Target, sarcosine oxidase subunit gamma from Cocleimonas (possibly one domain of it): MSNFKLTAQTPLNGFDQNFGSASDGIKVSELLGHSLVSMAMPDDQKDALAKNIKAAYDVNLPEIGKFTASTVDNTRILRLQQEQCFVLFENKAANEANDTSSNAVPHIREKTKDAAYLSDQSDSWVMLKLSGKNVKTALERVCPIDLQPPAFNTFSVTRTAMEHLSVIIMQEGENEYLLFSPRSSAKSFMHMILTSIENVS

Starting binder, a 119-residue nanobody: QVQLVESGGGLVQAGGTLKLSCAASGSGFIIISMAWYRQAPGKQRELVASINIFGDIEYADSVKGRFTISKDNAENTLYLRMNSLKPEDTAVYYCKAKVLRRGEWLDYWGQGTQVTVSS

This is the structural model for those sequences.
Amino acid sequence: MSNFKLTAQTPLNGFDQNFGSASDGIKVSELLGHSLVSMAMPDDQKDALAKNIKAAYDVNLPEIGKFTASTVDNTRILRLQQEQCFVLFENKAANEANDTSSNAVPHIREKTKDAAYLSDQSDSWVMLKLSGKNVKTALERVCPIDLQPPAFNTFSVTRTAMEHLSVIIMQEGENEYLLFSPRSSAKSFMHMILTSIENVS
Amino acid sequence: QVQLVESGGGLVQAGGTLKLSCAASGSGFIIISMAWYRQAPGKQRELVASINIFGDIEYADSVKGRFTISKDNAENTLYLRMNSLKPEDTAVYYCKAKVLRRGEWLDYWGQGTQVTVSS
């Protein structure tokens, strides 16, 4: 029997810091307490899936390059390609203390039923929340896509490369972004982000 | 400019405890990591412990289990709690910060604080 309590270590150890002044600062935090599930949409089940998603989340399936947002579990449904979405959602707080049995796939399957193929992606990605008045300026230093409206705005999501790193970027608000990058390069990703923030601060 | 000021050194008997502090001051930089080094007379400076901006910690084998490094990000202050001190821990202890400034990595050192452990 182990003498340690083991908790899942996150790629960035719960990083949460503000950089710069109160008026022009950028907040960077690792997004914790969330699960990410890949939802593949079979050709003959798209109408059933859309119905099930509407019933569960009160949102439509998004168009490619967009995400939809629901208050149910703070769920986002991201569509990066025609046949597949990502479902990002908050894990329910463990009011049953020590509940480590939560499974992201069973949770989403209750809602999609048999209309989708699901794969847990939660451990494949580091997830960052960036916010602040100058956050877009910082991101524009490393992001090759046009982040200005109307090319990119709230509810936009896309996959891109930032300095050789694969990144999914989505805009939650005027000055709020979530960024996802492969877990295996989380520290390199973070150093790139910090360098860009320092350059605009 | 980054300035590092160590404090908390002194004379202590073997088996004793000391807590070192290193206050980082200045603006226009992001601290990527901080570390404690030590240099005994006639020896080369050696790493004792380090902590980076992500909270990853490294200890020299000679101090594992006895020393604890920590950092207060709000005060930009690095600490080293030294328990079970031995005469061979006698050295000048230096604070080092690796910072990011204008896209470049720069190292800064404090002036050091003396720790003397008597038998």
């Amino acid at each position: 029997m182990s003498n340690f309590k083991l908790t899942a270590q996150t790629p960035l150890n719960g990083f949460d810091q503000n950089f710069g002044s109160a008026s022009d600062g950028i907040k960077v935090s690792e997004l914790l307490g969330h699960s990410l599930v890949s939802m593949a949409m079979p050709d003959d089940q798209k109408d059933a899936l859309a119905k099930n998603i509407k019933a569960a989340y009160d949102v439509n399936l998004p168009e490619i390059g967009k995400f939809t947002a629901s208050t149910v579990d703070n769920t986002r449904i991201l569509r990066l390609q025609q046949e597949q979405c990502f479902v990002l959602f908050e894990n329910k707080a463990a009011n049953e203390a020590n509940d480590t049995s939560s499974n992201a796939v069973p949770h989403i399957r209750e809602k999609t039923k048999d209309a989708a193929y699901l794969s847990d992606q939660s451990d494949s990605w580091v997830m960052l929340k960036l916010s602040g008045k100058n956050v877009k300026t910082a991101l524009e230093r490393v992001c090759p896509i046009d982040l200005q409206p109307p090319a990119f705005n709230t509810f936009s999501v896309t996959r891109t490369a930032m300095e050789h790193l694969s990144v999914i970027i989505m805009q939650e608000g005027e000055n709020e972004y979530l960024l996802f990058s492969p877990r295996s390069s989380a520290k390199s990703f973070m150093h790139m982000i910090l360098t860009s923030i320092e350059n605009v601060s | 400019q980054v300035q590092l000021v160590e404090s908390g050194g002194g004379l202590v008997q073997a088996g004793g405890t000391l807590k070192l502090s290193c206050a980082a001051s200045g603006s226009g930089f992001i601290i990527i990591s901080m570390a404690w080094y030590r240099q005994a007379p006639g020896k080369q400076r050696e790493l004792v412990a380090s902590i980076n901006i992500f909270g990853d910690i490294e200890y020299a084998d000679s101090v594992k289990g006895r020393f604890t490094i920590s950092k207060d990000n709000a005060e930009n202050t690095l600490y080293l709690r030294m328990n079970s001190l031995k005469p061979e821990d006698t050295a000048v202890y230096y604070c080092k910060a690796k910072v990011l400034r204008r896209g470049e990595w720069l190292d800064y050192w404090g002036q050091g604080t003396q720790v003397t452990v008597s038998s």

Residues are numbered sequentially along each chain, without an antibody scheme. The target site joined a loop (Leu12, Asn13, Phe15) and a strand (Gln17, Phe19) to a helical face running from Lys187 to Asn199. The binder initially covered its hydrophobic residues with Ile30 of CDR1, Ile53 and Phe54 of CDR2, and Leu100 of CDR3. Each mutation was made on the best design so far, called the template. All structures and outcomes reflect how a structure prediction model saw the interface, and none was measured in a laboratory.

## Variant 1: I32P + W105L

Together, I32P + W105L were predicted to weaken binding greatly. Binder Trp105 had rested against target His191, while Ile32 grazed His191 and Leu194. The variant could not be placed reliably. Proline may have distorted CDR1, or leucine may have covered the histidine poorly.

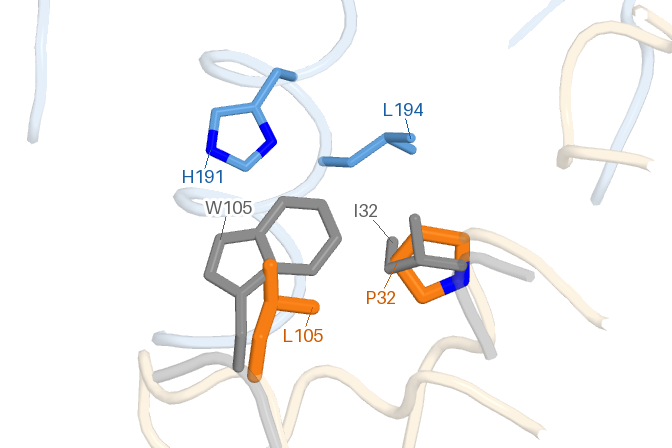
I32P + W105L beside target His191 and Leu194, with old side chains gray, new ones orange and target residues blue. Each close-up shows one of several predicted models, with close polar atoms joined by dashes; the text goes by what most predictions agree on, which may be fewer bonds.

## Variant 2: R101T

Predicted affinity increased with R101T, which entered the template. Arginine and threonine at this CDR3 position both only brushed target Glu198, so the contacts did not explain the gain.

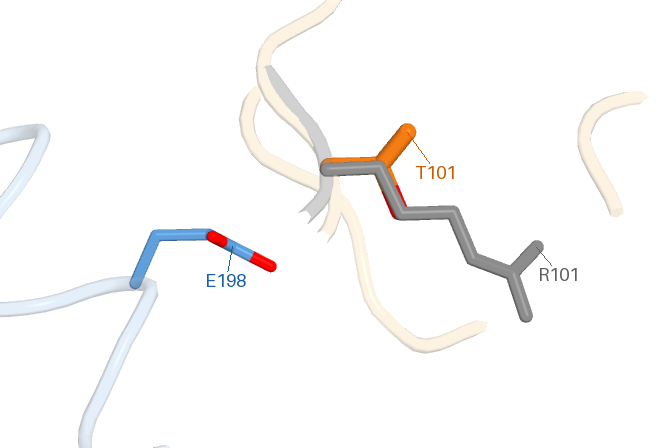
R101T beside target Glu198.

## Variant 3: I53F + Y59F

The CDR2 pair I53F + Y59F was expected to reduce affinity sharply. Binder Ile53 had nestled among target Phe15, Phe19 and Leu194, whereas Tyr59 had no lasting contact. No dependable complex emerged. A phenyl ring at position 53 may have crowded the patch, although neither mutation was tested alone.

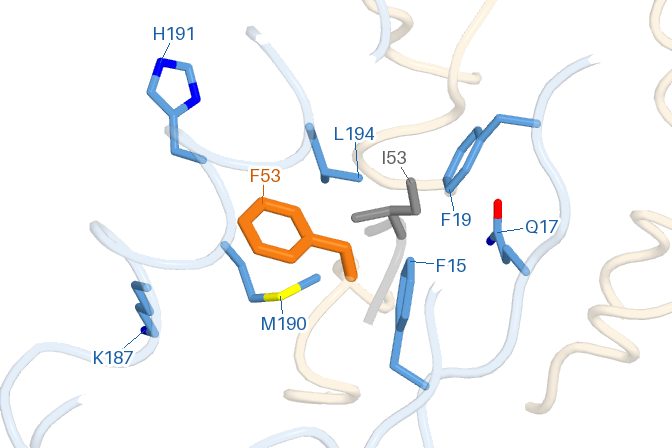
I53F among target residues including Phe15, Phe19 and Leu194.

## Variant 4: I30M + F54K

With I30M + F54K, predicted affinity decreased steeply. Binder Ile30 had packed against target Phe19 and Glu198, and binder Phe54 against target Leu12, Phe15, Lys187, Met190 and His191. The variant's placement was uncertain. Lysine would plausibly suit a greasy surface beside another lysine poorly, but the methionine may also have contributed.

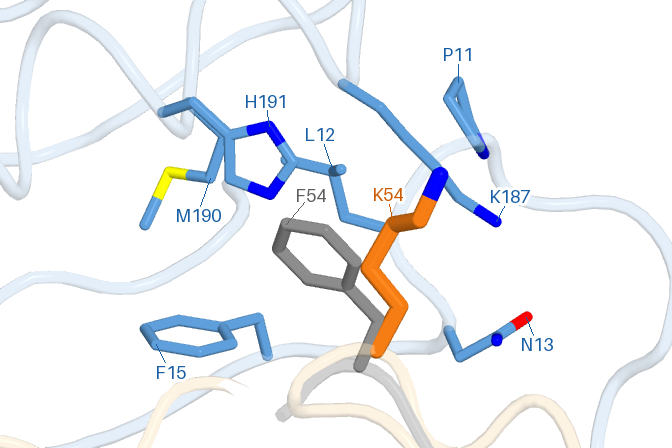
F54K, laid onto the earlier design's pose, near target Leu12, Phe15, Lys187 and Met190.

## Variant 5: D56G

D56G in CDR2 was predicted to weaken binding severely. The aspartate had formed a hydrogen bond with target Asn13 and a salt bridge with Lys187. Glycine has no side chain to offer either partner, and the model found no convincing arrangement.

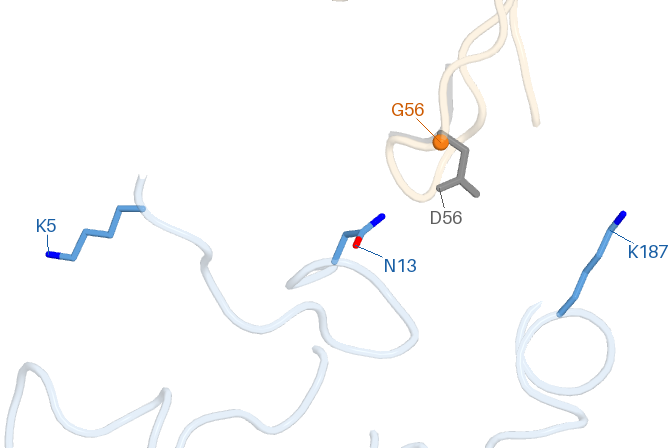
D56G with target Lys5, Asn13 and Lys187.

## Variant 6: W105D

W105D in CDR3 was expected to enhance affinity and was carried forward. Aspartate kept the packing against target His191 and added a hydrogen bond to it, suggesting that this histidine suited a polar partner. The gain came although binder Phe54 stopped packing against target His191, and binder Leu100 against target Glu198.

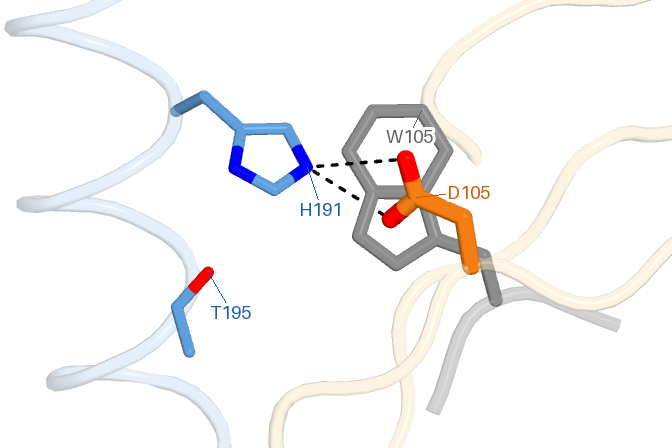
W105D beside target His191 and Thr195.

## Variant 7: D56S

Predicted affinity decreased sharply with D56S. Serine made no stable contact in place of the bonds to target Asn13 and Lys187. Its hydroxyl probably lacked both the reach and the charge needed.

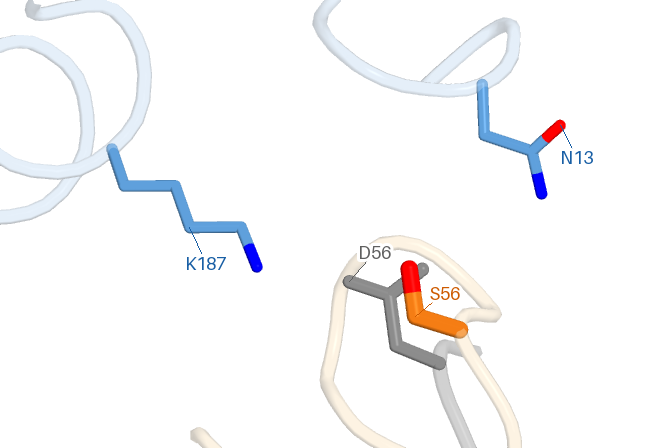
D56S with target Asn13 and Lys187.

## Variant 8: D56N

D56N was predicted to weaken binding. Asparagine, close to aspartate in shape but neutral, only skimmed target Gln9 and Asn13, and the salt bridge to Lys187 was gone. Taken with glycine and serine, this pointed to a need for the carboxylate itself.

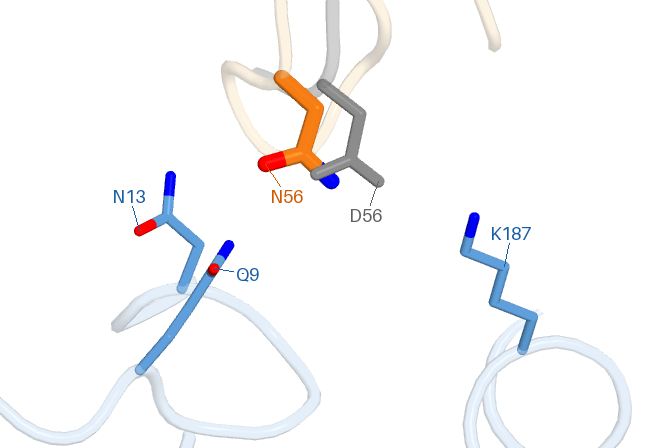
D56N with target Gln9, Asn13 and Lys187.

## Variant 9: I53A

I53A was expected to reduce affinity greatly. In this template, isoleucine had packed against target Phe15 and Leu194, while alanine scarcely reached Phe15 and Gln17. Binder Ile30 gained packing against target Leu194, apparently too little to replace the lost hydrophobic bulk.

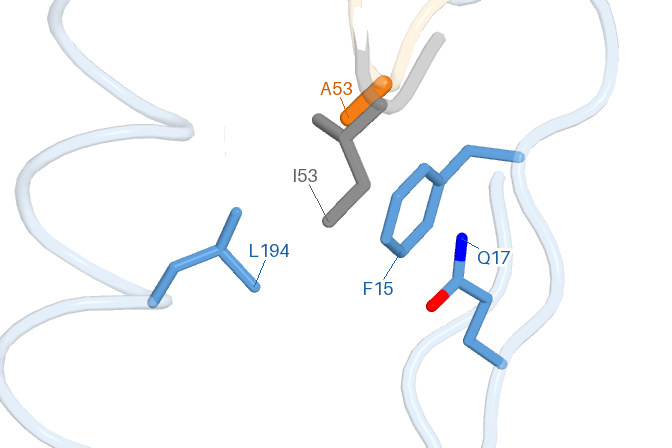
I53A with target Phe15, Gln17 and Leu194.

## Variant 10: I30T + D105N

Combining I30T + D105N caused a large decrease in predicted affinity, and no trustworthy complex was obtained. Threonine introduced a hydroxyl where isoleucine had met target Phe19 and Glu198, and asparagine removed the charge beside target His191. Either change could have been responsible.

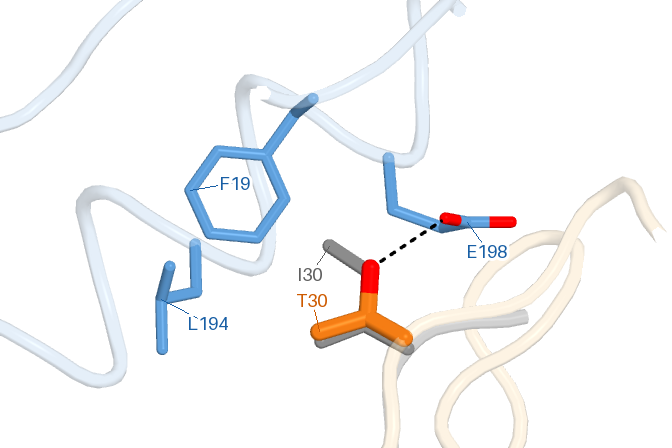
I30T with target Phe19, Leu194 and Glu198.

## Variant 11: G28K + F54S

G28K + F54S was predicted to weaken binding drastically. Binder Gly28 in CDR1 had only grazed target Glu198, whereas binder Phe54 had spanned the target's loop and helix. Loss of that ring seemed the likelier cause, but the mutations were not separated and the variant's position remained unresolved.

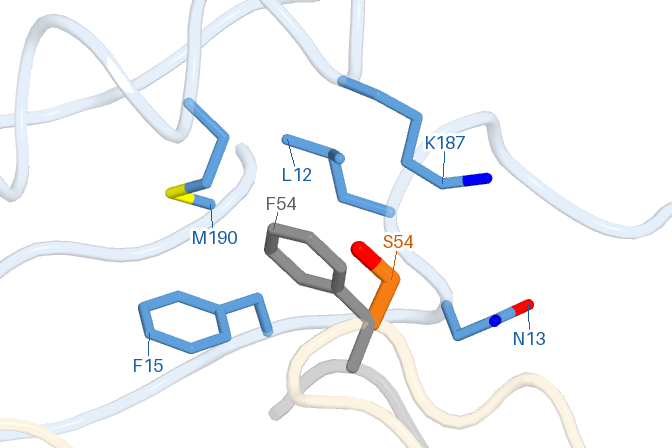
F54S with target Leu12, Asn13, Phe15, Lys187 and Met190.

## Variant 12: F54W

With F54W, predicted affinity decreased. Tryptophan retained the packing against target Leu12, Phe15, Lys187 and Met190, as well as the backbone hydrogen bond to Asn13. The contacts offered no explanation, though the larger ring may have fitted less comfortably.

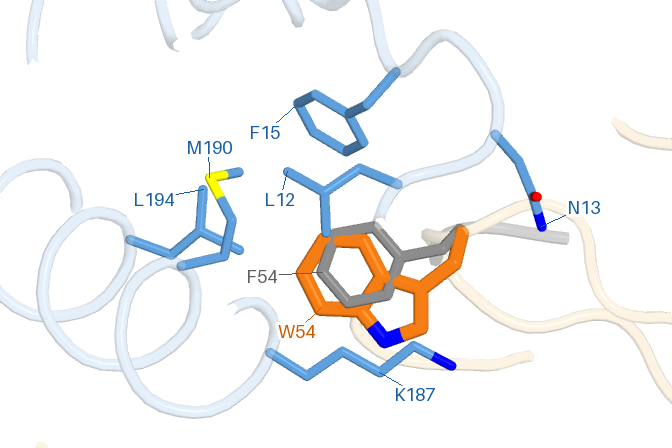
F54W among target residues including Leu12, Phe15, Lys187 and Met190.

## Variant 13: I30V

I30V was expected to reduce affinity sharply. Valine, one carbon smaller, still lay against target Phe19 and Glu198. Looser packing was possible, but the contacts did not account for so large an effect.

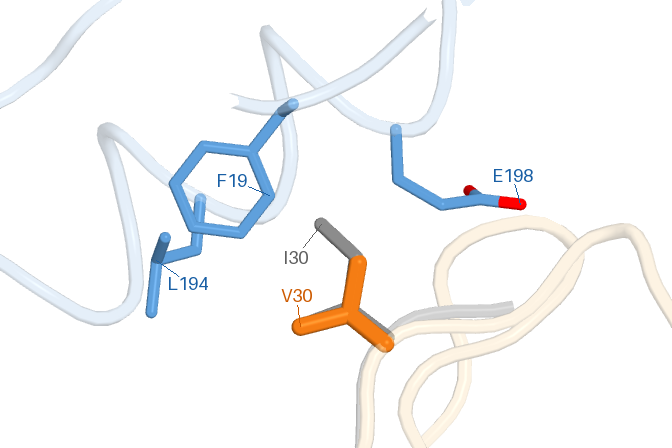
I30V with target Phe19, Leu194 and Glu198.

## Variant 14: I32L + F54Y

I32L + F54Y was predicted to strengthen binding, and both mutations joined the template. Binder Leu32 lightly touched target His191 and Leu194, where Ile32 had by then held no consistent contact. Tyrosine preserved phenylalanine's packing partners and its backbone hydrogen bond to target Asn13. Neither mutation could be credited individually.

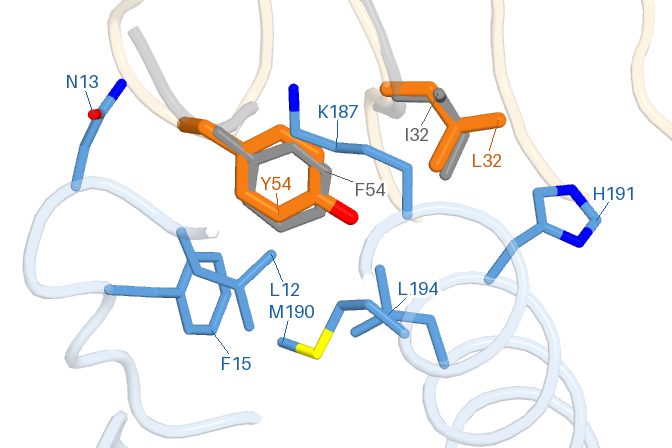
I32L + F54Y with target residues including Leu12, Phe15, His191 and Leu194.

## Variant 15: Y54I

Y54I brought a decrease in predicted affinity. Isoleucine kept contact with target Leu12 and the backbone bond to Asn13, but lost the packing against Phe15, Lys187 and Met190, which probably required a ring's reach. New packing of binder Leu32 against target His191, and binder Ile53 against target Leu194, did not compensate.

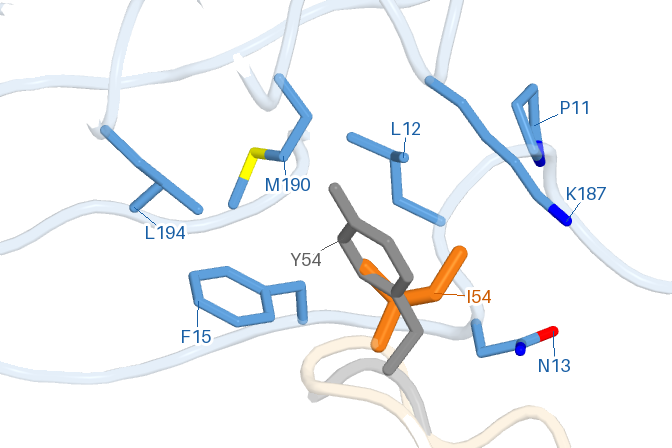
Y54I among target residues including Leu12, Phe15, Lys187 and Met190.

## Variant 16: G28E + L32M

The CDR1 pair G28E + L32M was predicted to weaken binding. Binder Met32 packed against target Leu194, which leucine had merely brushed, while binder Glu28, like glycine, hardly touched target Glu198. Repulsion between the glutamates was plausible, but was not isolated from the effect of methionine.

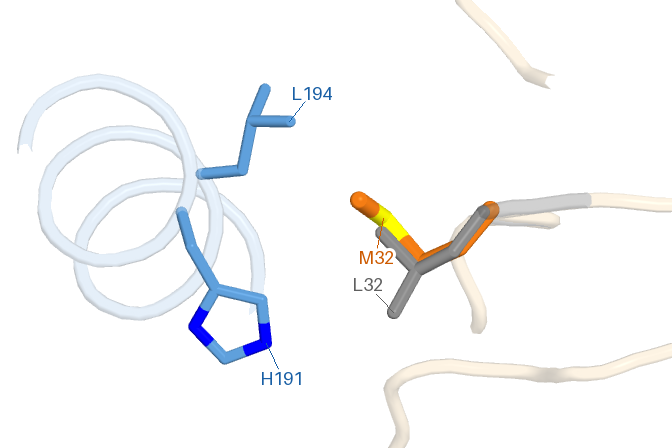
L32M beside target His191 and Leu194.

## The final design

The best design was variant 14, carrying I32L + F54Y + R101T + W105D. Its predicted affinity was far higher than that of the starting binder, and its interface was modelled with moderate confidence.

Final sequence: QVQLVESGGGLVQAGGTLKLSCAASGSGFIILSMAWYRQAPGKQRELVASINIYGDIEYADSVKGRFTISKDNAENTLYLRMNSLKPEDTAVYYCKAKVLTRGEDLDYWGQGTQVTVSS

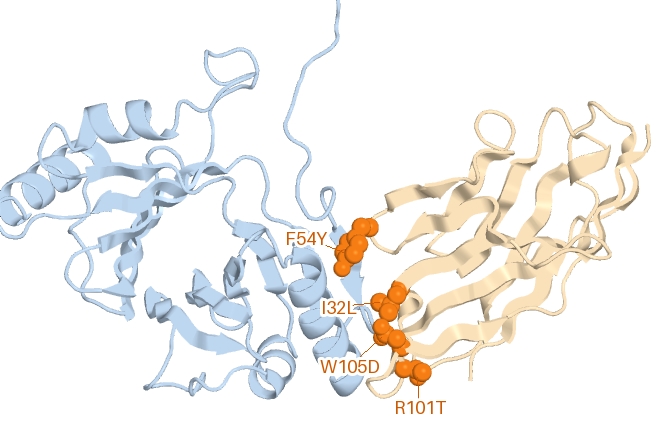
The whole final complex, with the target pale blue, the binder pale orange and side chains that differ from the start as orange spheres.

The predictions favored a closely fitted hydrophobic center. Binder Ile30 lay against target Phe19, Leu194 and Glu198, and binder Ile53 against target Phe15, with a backbone hydrogen bond to Gln17. Binder position 54 did best with a single aromatic ring across target Leu12, Phe15, Lys187 and Met190, particularly tyrosine accompanied by leucine at position 32.

Around this center, they favored aspartate at binder position 56, facing target Asn13 and Lys187, and at 105, facing target His191, along with threonine over arginine at 101. Binder Leu100 packed against target Leu194 and Thr195, and the backbone of binder Arg102 and Gly103 bonded to target Glu198, though these positions were never varied.

The predictions argued against shortening either isoleucine, removing the charge at 56, or replacing the ring at 54 with a larger or aliphatic side chain. Proline at 32, phenylalanine at 53, lysine or serine at 54 and a charge at 28 also appeared unfavorable, but only on the evidence of paired mutations.